# Designing a minibinder for N-alpha-acetyltransferase 40

The target is N-alpha-acetyltransferase 40 from Neoptera.

Target sequence: MGRKNPGKGKEKRQQRKEEQHRLKLAKQVVDKANELEDPLTPFHTFRTFNKNDVCAELFIKRVIVLDEDVKTWIFDLTKRNMKDRYEQCSWGWNDSKKLEEMMDDAAWYLIAKSKDDGSLLGFSHFRFDLDEGIEVLYCYELQLEPHVQRKGLGKFMMQILELIAFSNSLKKVVLTVLKNNKDSEFFKAINYQIDETSPMDDDEEYFPYQILSKINKRLLV

Starting binder sequence: DRDEFFELAEEFLRYYYRYRRMRSFFGRDLRRLQELLGRMRYYFEQSPRFREEYRRIMRSGDDFDPRTLDELEELVRRLEEDYD

Folding the sequences together gives this model.
Amino acid sequence: MGRKNPGKGKEKRQQRKEEQHRLKLAKQVVDKANELEDPLTPFHTFRTFNKNDVCAELFIKRVIVLDEDVKTWIFDLTKRNMKDRYEQCSWGWNDSKKLEEMMDDAAWYLIAKSKDDGSLLGFSHFRFDLDEGIEVLYCYELQLEPHVQRKGLGKFMMQILELIAFSNSLKKVVLTVLKNNKDSEFFKAINYQIDETSPMDDDEEYFPYQILSKINKRLLV
Amino acid sequence: DRDEFFELAEEFLRYYYRYRRMRSFFGRDLRRLQELLGRMRYYFEQSPRFREEYRRIMRSGDDFDPRTLDELEELVRRLEEDYD
Repeated sequence: MGRKNPGKGKEKRQQRKEEQHRLKLAKQVVDKANELEDPLTPFHTFRTFNKNDVCAELFIKRVIVLDEDVKTWIFDLTKRNMKDRYEQCSWGWNDSKKLEEMMDDAAWYLIAKSKDDGSLLGFSHFRFDLDEGIEVLYCYELQLEPHVQRKGLGKFMMQILELIAFSNSLKKVVLTVLKNNKDSEFFKAINYQIDETSPMDDDEEYFPYQILSKINKRLLV
Repeated sequence: DRDEFFELAEEFLRYYYRYRRMRSFFGRDLRRLQELLGRMRYYFEQSPRFREEYRRIMRSGDDFDPRTLDELEELVRRLEEDYD
């Protein structure tokens, strides 16, 4: 065994100290975003979507203030749209674990409701969080009722999330997609790219998912 | 040795953030996290400052709920700082 290079050890300690400082600042950005009363306040024109025979009101709430019927609907819609896809890969589906994730106090919900009859049309579960040490808006779900899919509402909802993220100094909007899911084509079509931290398959491990992201151009050099 | 701990901690933190992305879906990354924590156990057990907190957290179970994993991530970072 050779001796360790003392200069290399000092360099690594300095790198760790710089990383800890960066993480502290990143955490402050996340904490500030999570203190928002209503993330849509600066973006009042995004509270209404009216295209392709879909007329919707959009609003954001923390999970803890959602009515029980809304909580039931967000879980049921996700299960209807995704359960079979999860069971077709190594992920599987577990009602209790998915519900626990969706009801976590950290969850924010962007909800689209019909202005015509008050029916719930779609939602996004998102969080302000650290993702591999980077301050992000993480989109956990984007789920639409089938009758409003492919009419521009999903793109509009993602635009809202991007505006919120970037106006609050978050570096990316990040999400996870199943590799063989046609929904990944949707995100790529609205300029999401494979994130640099997306895991790569190798001889020992297959990943049924990819991480996609859109980077805050204001924070680029 | 401290260099081994720092390498384990770096890998644990990478998998921890990946697991947080996917924690509702399955435990493949959870198994890797458990393996890394098992390898780091020596360092926590040798630290009088962190030994009891580590033991309390590890009694919480095999499948780690999100709160338990957040506690473990914080403990790993605190031991990193203590070694620096």

Every structure and effect on binding here is a computed estimate, and none has been measured.

## Candidate 1

What follows from mutating the starting binder's Tyr15 to Ala, Asp63 to Ser and Arg77 to His?

Prediction: The candidate binds more weakly than its parent, with no reliable placement on the target. Only Arg77 had a steady contact, against target Leu23, but any of the mutations could be responsible.

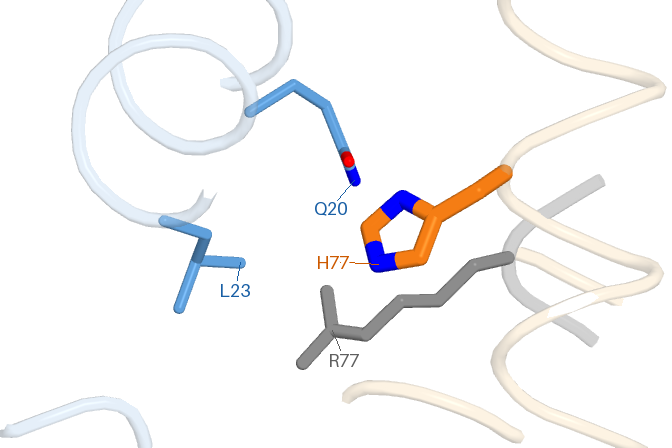
Arg77 to His on the parent's pose near target Gln20 and Leu23, with the old side chain gray, the new orange and target residues blue. These views use one predicted model apiece and draw its polar contacts as dashes; the description keeps to bonds found in a majority of the models.

## Candidate 2

How does the binder respond to Phe25 to Arg, Phe26 to Ser and Gln46 to Arg?

Prediction: Binding is about the same, and the parent stays. Loop residue Phe25 lay against target Tyr86 and Trp91, whereas Arg25 only grazes target Lys97. The binder shifts, and its Arg23 now meets target Trp91 and Tyr140, perhaps compensating. Positions 26 and 46 make no lasting contact either way.

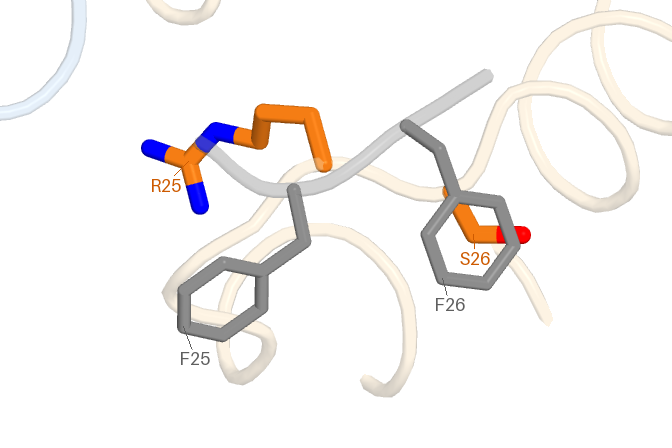
Phe25 to Arg and Phe26 to Ser, with the parent laid onto the new pose.

## Candidate 3

What about Phe6 to Val, Tyr15 to Phe and Phe26 to Tyr?

Prediction: Weaker binding is expected, and the pose is uncertain. Phe6, in the first helix, rested on target Arg16, which the shorter valine may not reach. The other positions had no steady target contact.

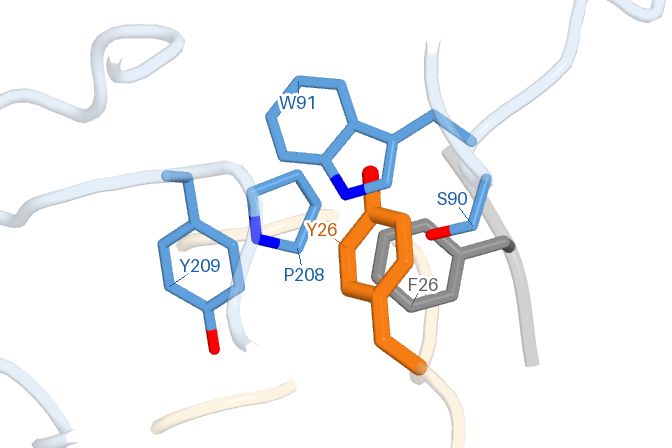
Phe26 to Tyr on the parent's pose, near target Trp91 and Tyr209.

## Candidate 4

Where do Asp3 to Ser, Arg14 to Met and Asp84 to Glu lead?

Prediction: This candidate binds more weakly and has no dependable pose. Asp3 formed a salt bridge with target Lys4, which neutral serine cannot do. The terminal Asp84 paired with target Arg16, while Arg14 had no steady partner. Their separate effects are unknown.

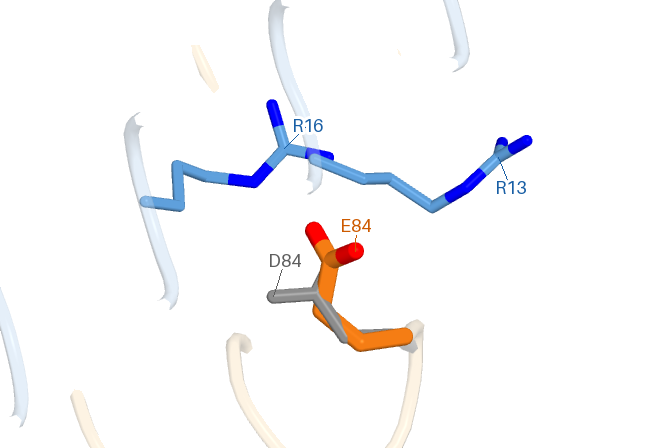
Asp84 to Glu on the parent's pose, beside target Arg13 and Arg16.

## Candidate 5

What happens with Glu10 to Asp, Phe25 to Arg and Phe26 to Asp?

Prediction: The candidate binds much more tightly and becomes the parent. Arg25 gives up phenylalanine's contact with target Tyr86 but lies against target Trp91 and Tyr140 and forms a salt bridge with target Glu101. Arginine suits a site that mixes rings and acids. Position 26, previously unengaged, hydrogen-bonds to target Trp91, while Asp10 has no steady contact. Arg25 brought no net gain in candidate 2, so its neighbors probably matter.

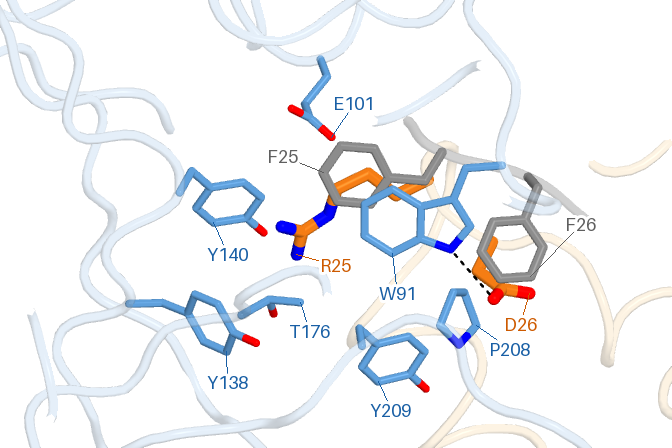
Phe25 to Arg and Phe26 to Asp near target Trp91, Glu101 and Tyr140.

## Candidate 6

How do Tyr17 to Gln, Arg18 to Ser and Arg21 to Glu affect the first helix's interface?

Prediction: Binding is far weaker, with no credible pose. Tyr17 leaned on target Glu132, Arg18 paired with target Glu205, and Arg21 with target Asp131 and Glu132. Removing positive charge and adding an acid probably makes this acidic surface repel the helix.

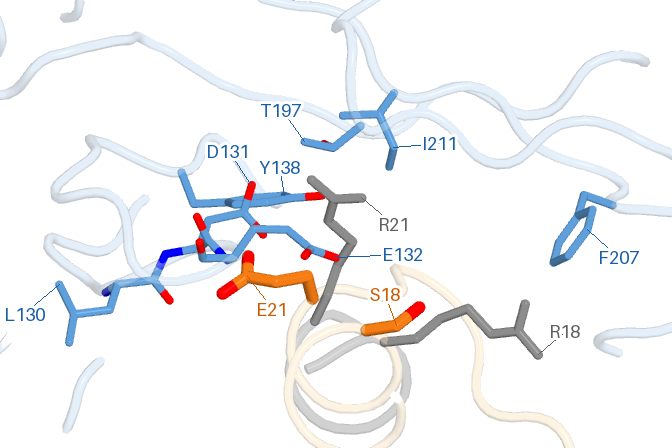
Arg21 to Glu and Arg18 to Ser on the parent's pose, near target Asp131, Glu132 and Phe207.

## Candidate 7

What is the effect of Asp3 to Glu and Met22 to Ala?

Prediction: The binder holds more tightly, and both mutations carry forward. Position 3, unengaged in the parent, now brushes target Lys12 and Arg16. Ala22 keeps methionine's contacts with target Trp91 and Tyr209. The pose shifts, costing Asp26 its hydrogen bond but letting Arg21 reach target Asp195 and Thr176. The smaller residue may allow closer seating, though neither mutation is tested alone.

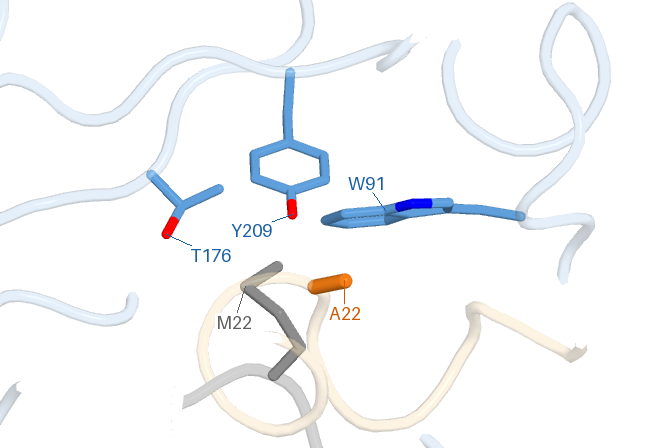
Met22 to Ala among target Trp91, Thr176 and Tyr209.

## Candidate 8

How does the parent compare after Phe6 to Tyr and Arg67 to Tyr?

Prediction: The candidate binds more weakly. Tyr6 rests on target Arg16 just as phenylalanine did, and position 67 loses only a glancing contact with target Asp104. These contacts do little to explain the drop.

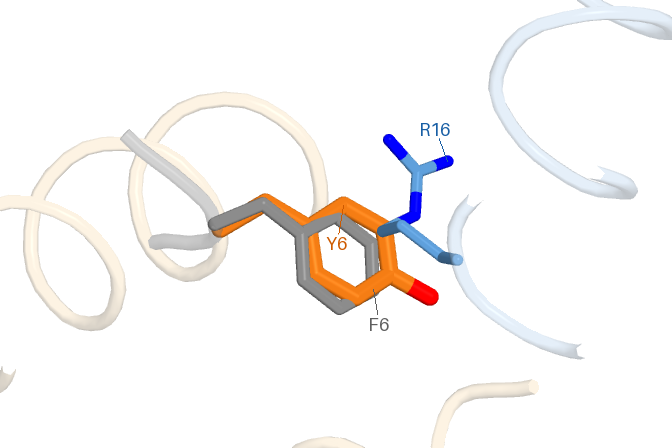
Phe6 to Tyr beside target Arg16.

## Candidate 9

What comes of Arg25 to Leu, Arg28 to Gly and Arg77 to Ile?

Prediction: Binding weakens greatly, and no trustworthy pose emerges. Leucine cannot replace Arg25's salt bridge with target Glu101. Glycine removes the side chain of Arg28, which hydrogen-bonded to the backbone of target Tyr206, and may loosen the second helix. Arg77 only skimmed target Leu23.

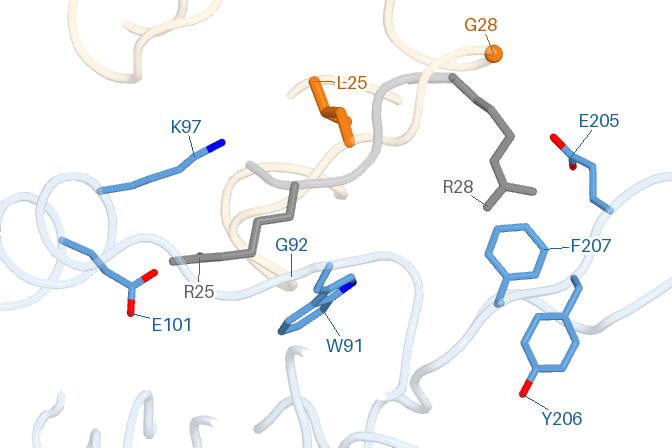
Arg25 to Leu and Arg28 to Gly on the parent's pose, near target Glu101 and Tyr206.

## Candidate 10

What do Phe6 to Tyr, Arg21 to Tyr and Ala22 to Phe do?

Prediction: They make binding much weaker and leave the placement unresolved. Tyrosine cannot reproduce Arg21's salt bridges with target Asp131, Glu132 and Asp195. Phe22 may also crowd the space by target Trp91 and Tyr209, and Tyr6 alters the ring that faced target Arg16.

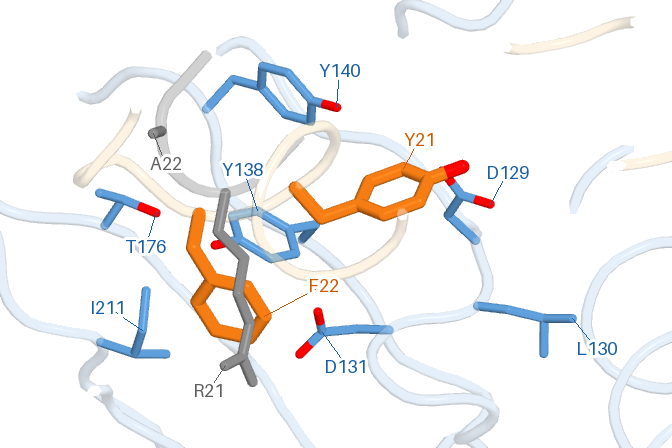
Arg21 to Tyr and Ala22 to Phe on the parent's pose, near target Asp131, Tyr138 and Thr176.

## Candidate 11

How does the binder fare with Arg23 to Tyr, Arg25 to Leu and Glu81 to Ser?

Prediction: It binds far more weakly, in a shifted pose. Arg23 paired with target Glu101 and Glu141, whereas Tyr23 merely rests against target Glu101. Leu25 has no steady contact, and position 81 slackens its contact with target Gln20. Neutralizing the loop probably costs more than it gains by easing repulsion from target Lys98.

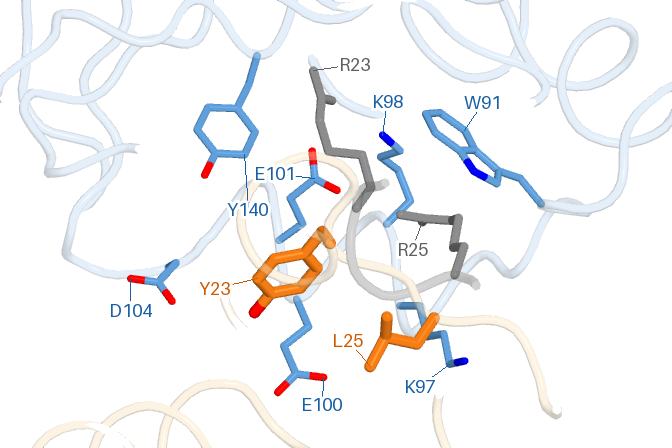
Arg23 to Tyr and Arg25 to Leu near target Trp91, Lys98 and Glu101.

## Candidate 12

What results from Arg20 to His, Arg21 to Lys and Glu81 to Gln?

Prediction: Much weaker binding results. His20 loses the salt bridge to target Asp129. As the binder moves, Lys21 takes that partner, abandoning arginine's bonds to target Asp131, Glu132, Asp195 and Thr197. Gln81 leaves target Gln20. Charge alone seems insufficient at position 21, where arginine's broad tip can bond in several directions.

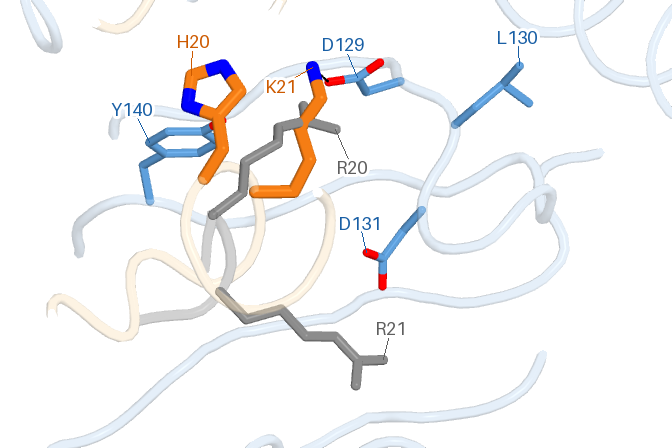
Arg21 to Lys and Arg20 to His near target Asp129 and Asp131, with the parent laid onto the new pose.

## Candidate 13

And what about Arg20 to Gln, Arg23 to Val and Glu80 to Met?

Prediction: The candidate binds far more weakly, without a convincing pose. Neutral residues cannot pair with target Asp129 as Arg20 did, or with target Glu101 and Glu141 as Arg23 did. Glu80 hardly reached target Gln20, making the lost arginines the likelier cause.

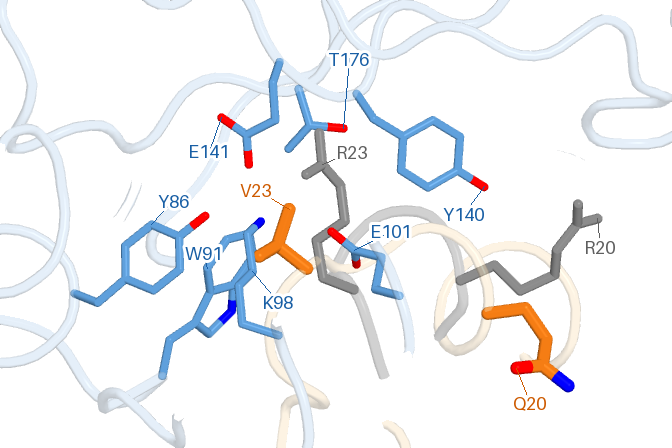
Arg23 to Val and Arg20 to Gln, with target Trp91, Glu101 and Glu141.

## Candidate 14

What changes with Arg21 to Glu and Glu81 to Gly?

Prediction: Binding is again much weaker, and the pose cannot be trusted. Glu21 would put negative charge among the target acids that held Arg21, a likely source of repulsion. Gly81 also removes a side chain that lay against target Gln20.

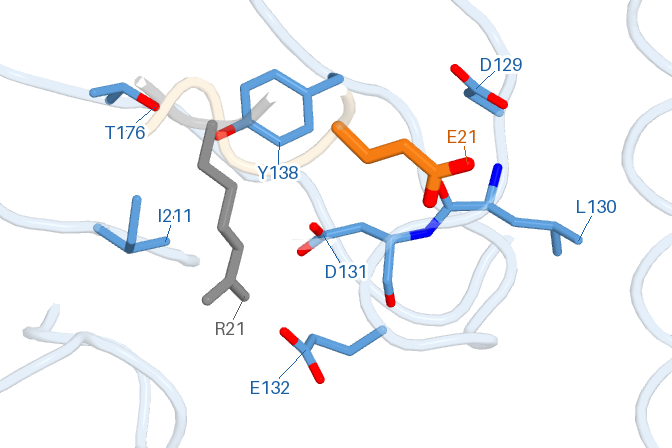
Arg21 to Glu on the parent's pose, near target Asp129, Asp131 and Glu132.

## Candidate 15

How do Ala9 to Leu and Arg25 to Tyr play out?

Prediction: The binder holds more weakly. Tyr25 preserves arginine's packing against target Tyr86, Trp91 and Lys97 but loses the salt bridge to target Glu101. Leu9 adds only a faint contact with target Arg16, and Asp84 loses its pairing with that residue. Position 25 appears to benefit from charge as well as bulk.

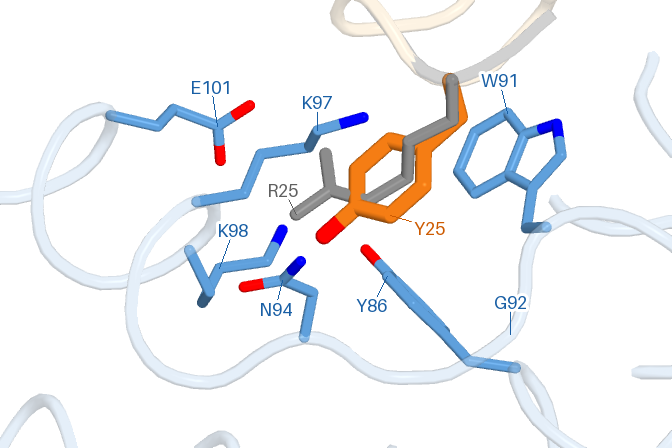
Arg25 to Tyr among target Tyr86, Trp91, Lys97 and Glu101.

## Candidate 16

What follows from Phe6 to Tyr, Tyr17 to Leu and Tyr19 to His?

Prediction: Binding becomes far weaker. The pose shifts, and position 6 leaves target Arg16, position 17 leaves target Asp131 and Glu132, and position 19 loses its light touch on target Lys97. Arg21 also parts from target Asp131 and Tyr138, suggesting that these aromatic residues help position it.

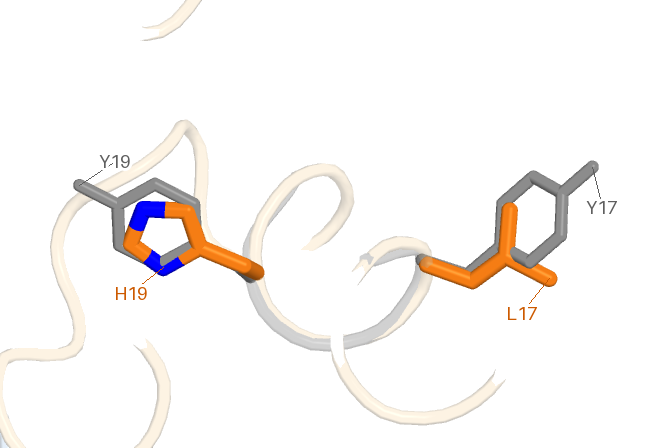
Tyr17 to Leu and Tyr19 to His, with the parent laid onto the new pose.

## Candidate 17

What happens with Arg20 to Lys, Asp65 to Ser and Asp84 to Leu?

Prediction: The candidate binds more tightly and replaces the parent. Lys20 keeps the salt bridge to target Asp129, though not the hydrogen bond to target Leu130's backbone. Ser65 just reaches target Glu100. Leu84 trades polar bonds to target Arg16 and Gln20 for packing against target Arg13, Arg16 and Lys17, plausibly along their greasy stems. Meanwhile, binder Asp10 pairs with target Arg16, and binder Glu81 with target Lys24. The credit cannot be divided among the mutations.

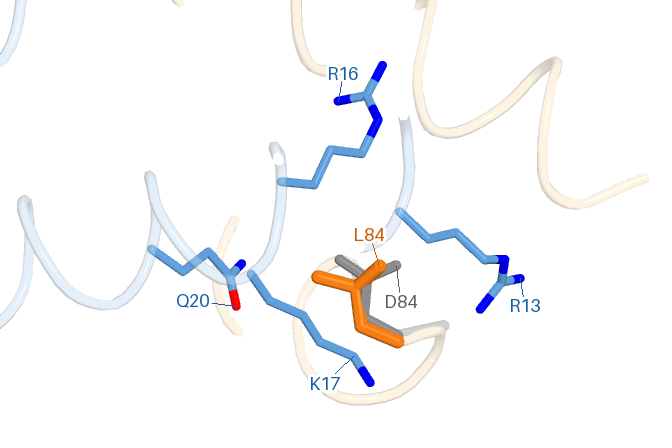
Asp84 to Leu beside target Arg13, Arg16, Lys17 and Gln20.

## What the predictions favor

Candidate 17 is the best design, combining the mutations of candidates 5, 7 and 17. It is predicted to bind much more tightly than the starting binder.

Final sequence: DREEFFELADEFLRYYYRYKRARSRDGRDLRRLQELLGRMRYYFEQSPRFREEYRRIMRSGDDFSPRTLDELEELVRRLEEDYL

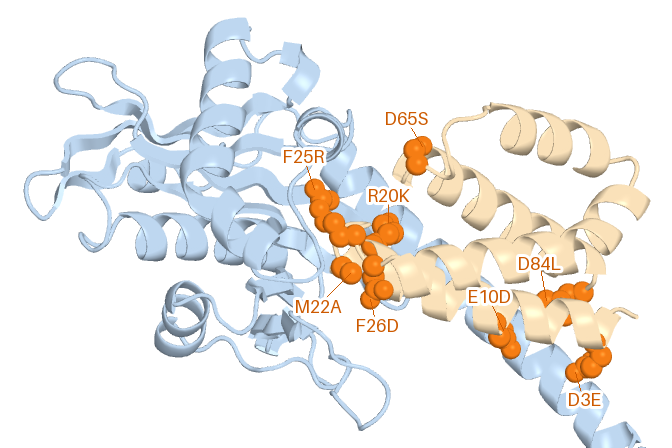
The final complex, with the target pale blue, the binder pale orange and side chains that differ from the start as orange spheres.

The predictions favor positive charge where the binder's first helix and following loop meet the target's acids. Arg21 is central, facing target Asp131, Glu132 and Asp195. Arg18 pairs with target Glu205, and lysine suffices at position 20 for target Asp129. Arg23 and Arg25 combine packing on target Trp91 with salt bridges to target Glu101. Around them, the favored design keeps Phe6 and Tyr17 and has a small residue at position 22.

The target's basic helix, from Lys12 to Lys24, is matched by acids at binder positions 3, 10, 80 and 81 and by leucine at 84.

The changes to avoid, although all were tested alongside others, are replacing Arg21, even with lysine, and removing the positive charge at position 20, 23 or 25.